Minibinder design against a Flavobacteriaceae IPExxxVDY family protein

A tyrosine on a β-strand marks the site on this target, an IPExxxVDY family protein from Flavobacteriaceae, of which the sequence here may be a single domain. The starting design is a 91-residue minibinder.

Target sequence: MAIHRLLDDFEETEFTLIALHSHLEDYRLAYWLNKALNIRLSKAETIEIAAQKVFENFEWLNEQEDVMWNLVANTTYIQKKRRKAVFSLFEAEEQPVKGYLIPEMKKVDYFLKIDTEEMYLNISDITSKIQQIPNIITTYKVAANQLKSKTNLIF

Starting binder sequence: MNLERIAELVKERVKGAEDLKIILGEDNRYISFTYKGYKLRIYDLGDEFEMIVRNEKGNELLEFFFKDEKQLLKALERAVDMIESLVKSKQ

Computed backbone of the complex, before any changes:
Amino acid sequence: MAIHRLLDDFEETEFTLIALHSHLEDYRLAYWLNKALNIRLSKAETIEIAAQKVFENFEWLNEQEDVMWNLVANTTYIQKKRRKAVFSLFEAEEQPVKGYLIPEMKKVDYFLKIDTEEMYLNISDITSKIQQIPNIITTYKVAANQLKSKTNLIF
Amino acid sequence: MNLERIAELVKERVKGAEDLKIILGEDNRYISFTYKGYKLRIYDLGDEFEMIVRNEKGNELLEFFFKDEKQLLKALERAVDMIESLVKSKQ
């Protein structure tokens, strides 16, 4: 197998990334997104990255338009195991530890990833429709290529 | 809502905003300011506004669309929070 070097291709495949701030549970958010955007997200295999971080994922491949849609949770909870010194004078309260898909954007609840090579995306139209969903706090586009953790979004 | 009102809100809500300017060209109407090295522009598109946040190198990071003052204030809060987080992660 030959290794090929493409000197002119610094940018990986571009996709559109939209941040969503909402207290909605993932299945409810997916339902409302499907209605608002006329898409067909359904629960799919979770996204796993290092350190046992597993993030909920909803997915739809629109084969006609060759567009892949993903709704991915930005947070997950990892239960810490009890410390060896449980008899100590302090009993640390067990707190779930948050893991993040994109740690540099910790306050984002979900990302909507739209991967297409040919389709024009009207970001104003998409975000306007999302903002009409009950319990959406804020939504906006993020330049994924500027994220330190961008490789976590290649799935 | 207009750019003068938006400029007032930026001055009021974004402490540390620098170089606030209002540009009223025929085809290009926007507010420009800097926050902790990040450049923000809010364009008047007629039926809505677009805010773009760029890093020090001029690369776009965030793009918001809004139509009213409530949405503007939320967008400003998110942009400031994100810039603060990015500044801390560099240090």

All structures and outcomes here are computed rather than measured, with each mutation's effect inferred from how a predicted interface is rated.

The tyrosine is the target's Tyr140. The binder's fifth strand pairs with the strand that carries it, through backbone hydrogen bonds from binder Leu61 and Glu63 to target Ala143 and Lys141. The binder's second helix lies alongside, reaching target His21, Met105, Lys107 and Gln131. Each variant is made from the best design so far, called the current lead, and compared with it. All mutations are in the binder.

Variant 1. With methionine in place of Phe65, predicted binding is much weaker. Phe65, on the pairing strand, rests against Ile123 and Ser124 of a target helix, and its backbone hydrogen-bonds to target Gln131. The variant yields no reliable model of the complex, so its contacts are unknown. A flexible chain may be a poor substitute for a broad, rigid ring against this helix.

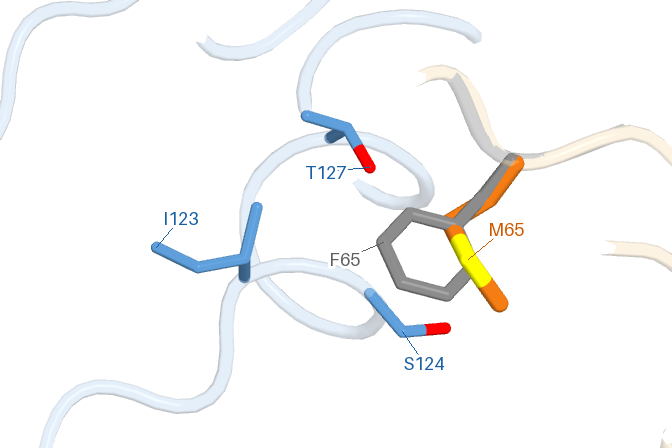
Methionine (orange) in place of Phe65 (gray), laid onto the lead's pose, with target Ile123, Ser124 and Thr127 in blue. Each close-up shows one of several predicted models, with close polar atoms joined by dashes; the text counts only contacts that most of the models share.

Variant 2. Glutamine in place of Glu63, together with leucine in place of Phe65, scores far below the current lead. Glu63 holds target Lys141 through its backbone, which glutamine could also do in principle, but the complex cannot be modelled with confidence. Loss of the ring at 65 is a plausible cause, although loss of the charge at 63 could contribute.

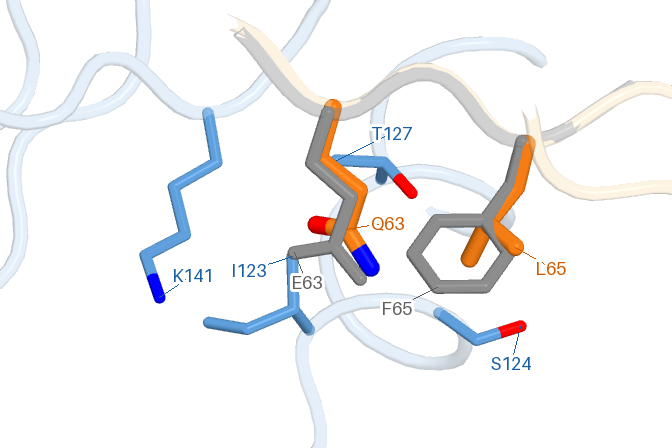
Glutamine in place of Glu63 and leucine in place of Phe65, overlaid on the lead's pose near target Ile123, Ser124, Thr127 and Lys141.

Variant 3. Leucine in place of Phe64 makes predicted affinity fall sharply. In the lead, this strand residue lies against target Tyr140, one aromatic ring on another. With leucine, the binder's placement becomes uncertain, which suggests that hydrophobic character alone is not enough here.

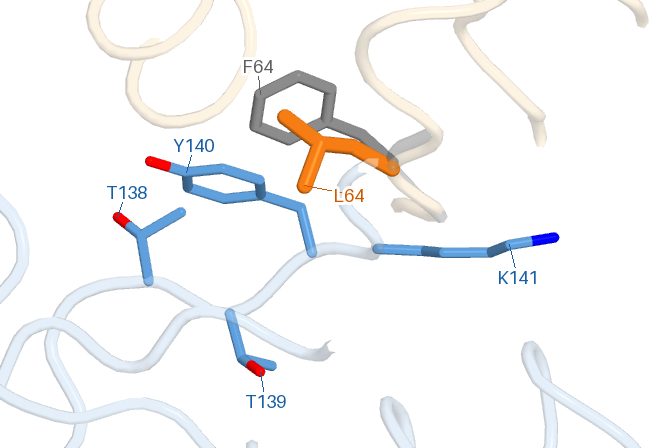
Leucine in place of Phe64, overlaid on the lead's pose beside target Thr138, Thr139, Tyr140 and Lys141.

Variant 4. A variant with asparagine in place of Leu61 and isoleucine in place of Phe65 is predicted to bind far worse. Leu61 pairs with the backbone of target Ala143 at one end of the strand, while Phe65 meets the target helix at the other. No dependable pose emerges. Asparagine generally favors strands less than leucine does, and isoleucine lacks the ring, so either could be responsible.

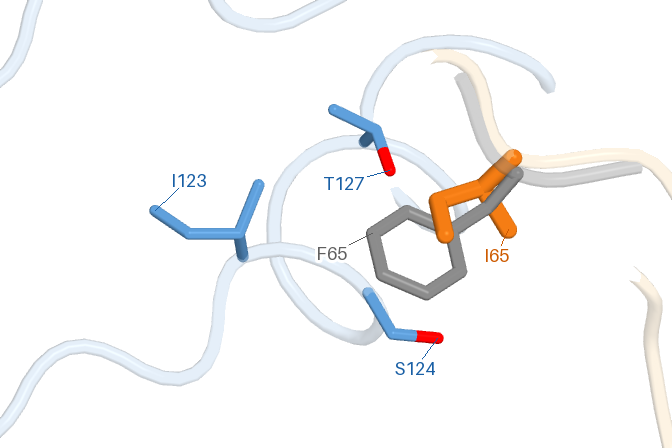
Isoleucine in place of Phe65, overlaid on the lead's pose near target Ile123, Ser124 and Thr127.

Variant 5. With valine in place of Leu61 and arginine in place of Asp81, predicted affinity is much lower. Asp81, on the second helix, forms a salt bridge with target Lys107, and arginine would set two positive charges together. That is a reasonable suspect, but there is no trustworthy model to inspect, and the shorter side chain at 61 is not tested separately.

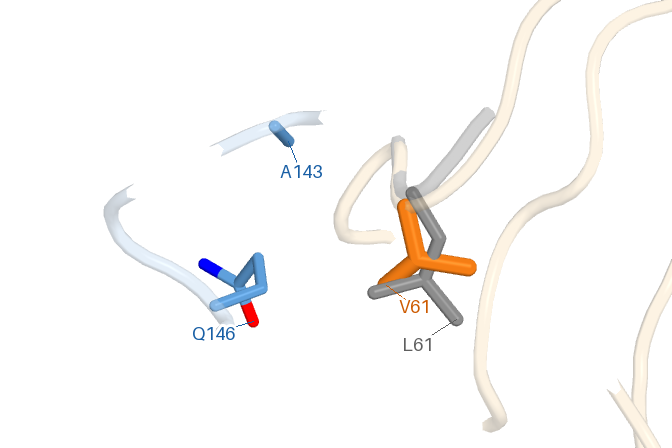
Valine in place of Leu61, overlaid on the lead's pose near target Ala143 and Gln146.

Variant 6. Glutamine in place of Met82 scores above the current lead. Met82, on the second helix, touches Met105 in a target loop. Glutamine is similar in length and keeps that contact, while its amide adds a hydrogen bond to the backbone of target Glu104. The gain probably comes from giving the loop a polar partner without sacrificing the packing. This variant becomes the current lead.

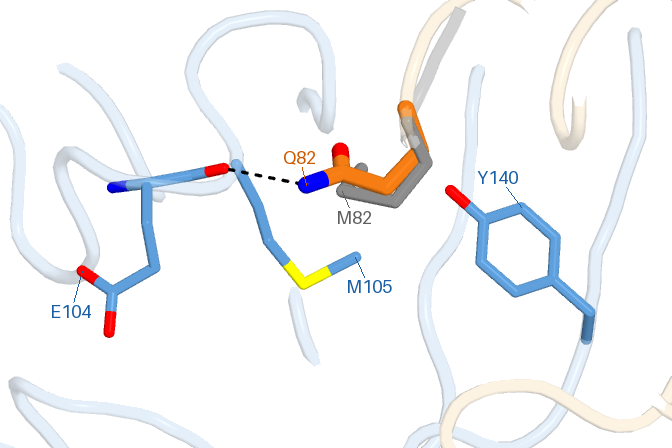
Glutamine in place of Met82, with target Glu104, Met105 and Tyr140.

Variant 7. Predicted binding is far weaker with tyrosine in place of Phe64. The ring that meets target Tyr140 gains only a hydroxyl, yet the prediction no longer settles on a convincing complex. There may be no room or hydrogen-bonding partner for that group. Taken with the leucine result, this hints that both shape and polarity matter.

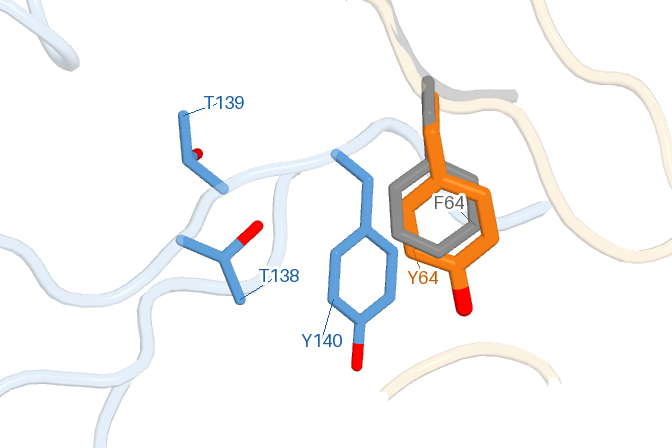
Tyrosine in place of Phe64, overlaid on the lead's pose beside target Thr138, Thr139 and Tyr140.

Variant 8. Valine in place of Phe64 scores far below the current lead. Valine generally suits strands, but it is probably too short to cover target Tyr140 as the ring does. Again the pose is too uncertain to supply new contacts.

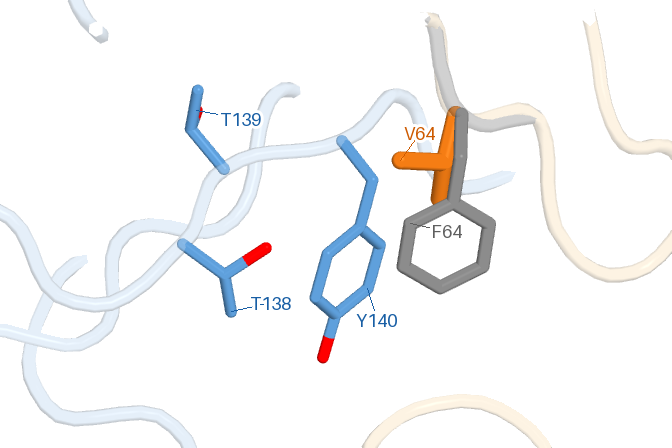
Valine in place of Phe64, overlaid on the lead's pose beside target Thr138, Thr139 and Tyr140.

Variant 9. With phenylalanine in place of Arg78, predicted affinity rises sharply. From the second helix, Arg78 lies against target His21, Thr138 and Tyr140, with its positive charge close to that of target Lys107. Phenylalanine keeps His21 and Thr138 and trades Tyr140 for Ile137. Removing the repulsion and fitting a nonpolar ring against these strand residues are both likely to help. The mutation joins Gln82 in the current lead.

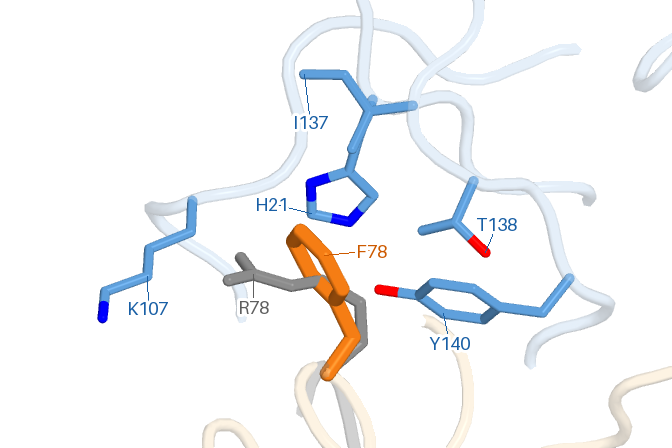
Phenylalanine in place of Arg78, with target His21, Lys107, Ile137, Thr138 and Tyr140.

Variant 10. The variant with glutamate in place of Asp81 is predicted to bind much worse. The longer acid keeps the salt bridge to target Lys107 and also leans against that residue, while binder Asn55 gains a hydrogen bond to target Gln146. These contacts do not explain the drop. Preserving a charge and its partner evidently does not guarantee the same outcome.

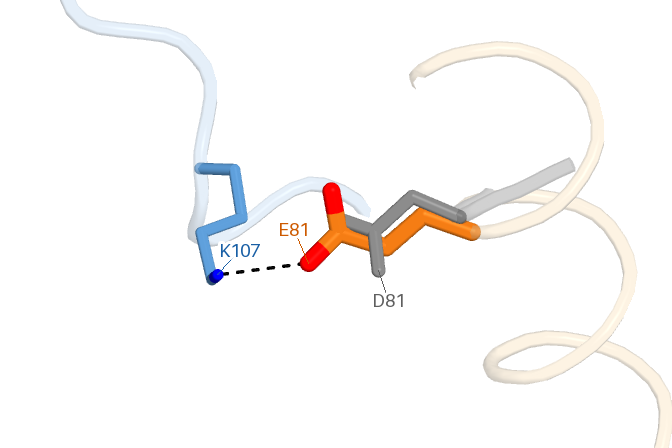
Glutamate in place of Asp81, with target Lys107.

Variant 11. Asparagine in place of Leu62, combined with tyrosine in place of Phe64, gives far weaker predicted binding. Leu62 covers target Tyr140 and Val142, whereas the polar asparagine touches only Tyr140. Tyr64 still meets Tyr140, but binder Gln82 loses its contacts with target Glu104 and Met105. Reduced hydrophobic cover may contribute, although tyrosine alone caused a large drop in an earlier lead, so the cost of asparagine is unclear.

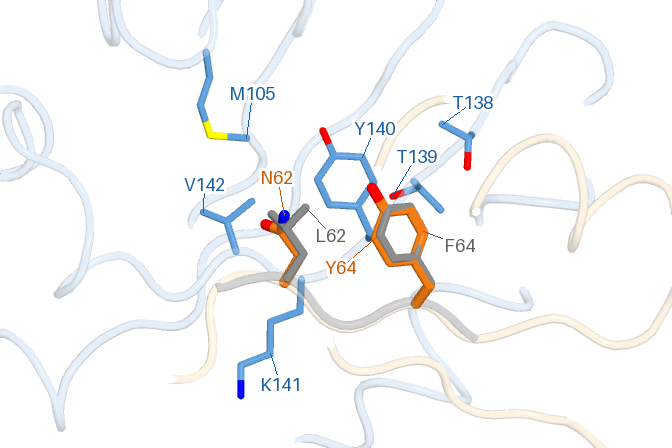
Asparagine in place of Leu62 and tyrosine in place of Phe64, with target Met105, Thr138, Tyr140 and Val142 among the residues drawn.

Variant 12. Predicted affinity is lower with methionine in place of Phe78. Methionine touches target His21, Thr138 and Tyr140, as arginine did, and gives up the ring's contact with Ile137. Binder Lys74 gains a hydrogen bond to the backbone of target Ile137, without making up the difference. Since methionine is also uncharged, phenylalanine's advantage seems to involve its shape and reach as well as the removal of charge.

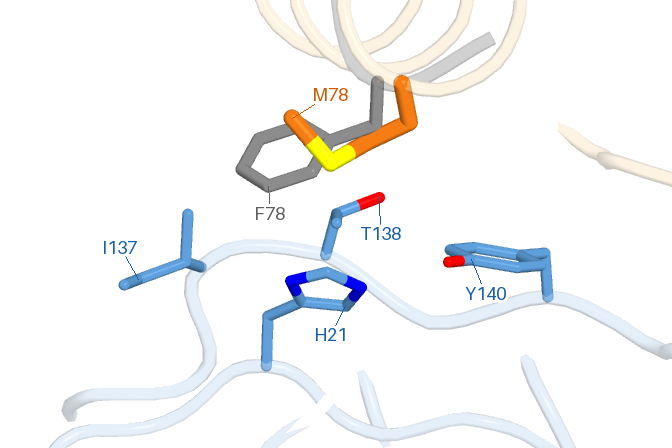
Methionine in place of Phe78, with target His21, Ile137, Thr138 and Tyr140.

Variant 13. With glycine in place of Phe64 and tryptophan in place of Phe78, the design scores far below the current lead. Glycine removes the side chain facing target Tyr140, and tryptophan brings a larger ring toward target His21, Ile137 and Thr138. No credible pose results. Given the sensitivity of position 64, this says little about tryptophan at 78 on its own.

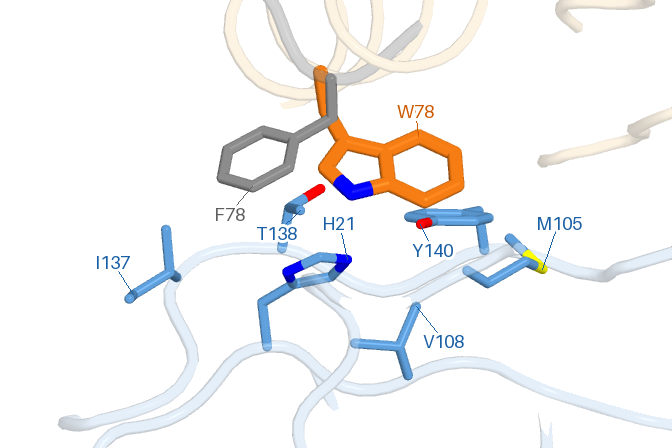
Tryptophan in place of Phe78, overlaid on the lead's pose among target His21, Met105, Val108, Ile137, Thr138 and Tyr140.

Variant 14. Predicted affinity falls steeply with leucine in place of Glu63 and glutamate in place of Phe64. The mutations alter the residue paired with target Lys141 and put a charge where a nonpolar ring met target Tyr140. The binder cannot be placed reliably. The change at 64 may be sufficient to cause this, but the effects cannot be separated.

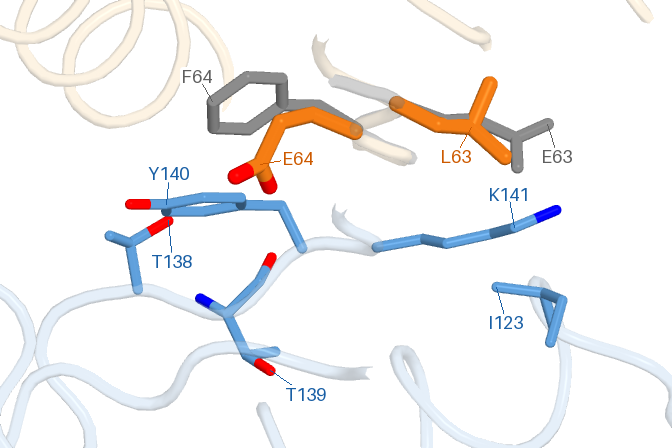
Leucine in place of Glu63 and glutamate in place of Phe64, overlaid on the lead's pose near target Ile123, Tyr140 and Lys141.

Variant 15. Proline in place of Phe65 leaves predicted binding much weaker. The modelled complex is again unreliable. Like the other replacements here, proline removes the ring that lies on target Ile123 and Ser124. It also lacks a backbone NH and tends to distort strands, which could disturb the hydrogen bond to target Gln131.

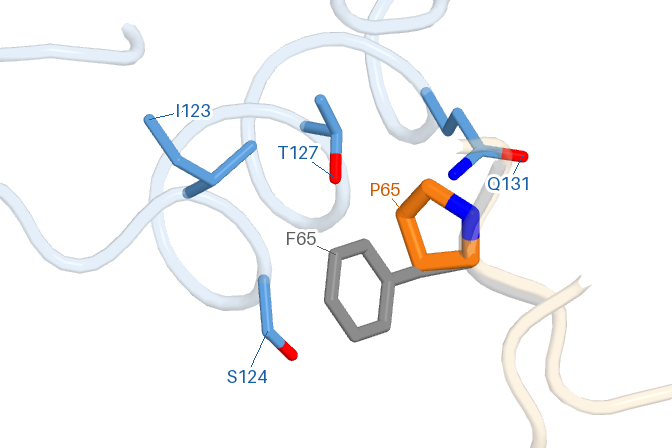
Proline in place of Phe65, overlaid on the lead's pose near target Ile123, Ser124, Thr127 and Gln131.

Variant 16. With phenylalanine in place of Gln71 and asparagine in place of Lys74, the design is predicted to bind better. Both sit on the second helix. Gln71 hydrogen-bonds to target Gln131, whereas the ring spreads across Gln131, Ile136, Ile137 and Thr138. Asn74 keeps lysine's contact with target Ile137 and adds a hydrogen bond to its backbone. Wider nonpolar cover and the new bond may each help, but neither mutation is tested alone. Both are carried into the current lead.

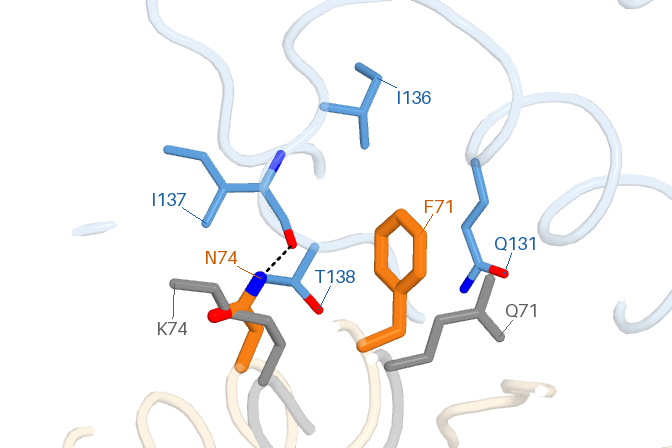
Phenylalanine in place of Gln71 and asparagine in place of Lys74, with target Gln131, Ile136, Ile137 and Thr138.

Variant 17. Aspartate in place of Asn59, along with aspartate in place of Glu63, lowers predicted affinity. Loop residue 59 still touches target Gln146, and residue 63 keeps its backbone pairing with target Lys141 while also resting against it. Farther off, binder Asp81 no longer presses against target Lys107. These small shifts offer no clear explanation, and the lead stays unchanged.

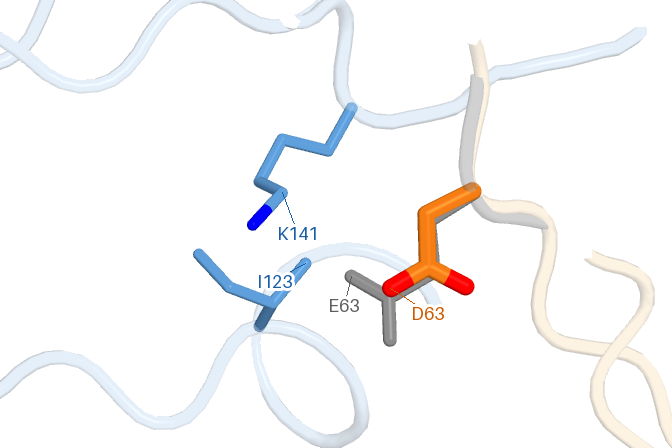
Aspartate in place of Glu63, with target Ile123 and Lys141.

The best design overall is variant 16, which carries Phe71, Asn74, Phe78 and Gln82. Its interface is modelled with confidence, and its predicted binding is far stronger than that of the starting design.

Final binder sequence: MNLERIAELVKERVKGAEDLKIILGEDNRYISFTYKGYKLRIYDLGDEFEMIVRNEKGNELLEFFFKDEKFLLNALEFAVDQIESLVKSKQ

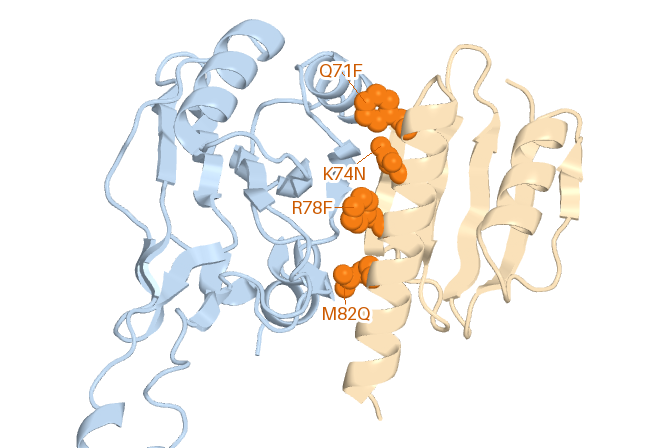
The final complex, with the target in pale blue, the binder in pale orange and the side chains that differ from the start as orange spheres.

For this target, the predictions favor a binder strand that pairs with the backbone of Lys141 and Ala143 and presents phenylalanine at both 64, against target Tyr140, and 65, against target Ile123 and Ser124. Every variant that alters either ring scores far below its lead, even with a substitute as similar as tyrosine at 64. Binder Leu61, Leu62 and Glu63 are reasonable to keep, though they are only ever changed alongside other residues.

All the predicted gains come from the second helix. Position 78 favors a phenyl ring against target His21, Ile137 and Thr138, and position 82 favors glutamine, which meets both Met105 and the Glu104 backbone on the target. Phe71 and Asn74 are favored as a pair, covering the target's isoleucines and hydrogen-bonding to the Ile137 backbone. At 81, the predictions prefer aspartate to glutamate as the partner for target Lys107. They argue against positive charge near that lysine, and against trading the rings at 64, 65 or 78 for aliphatic side chains.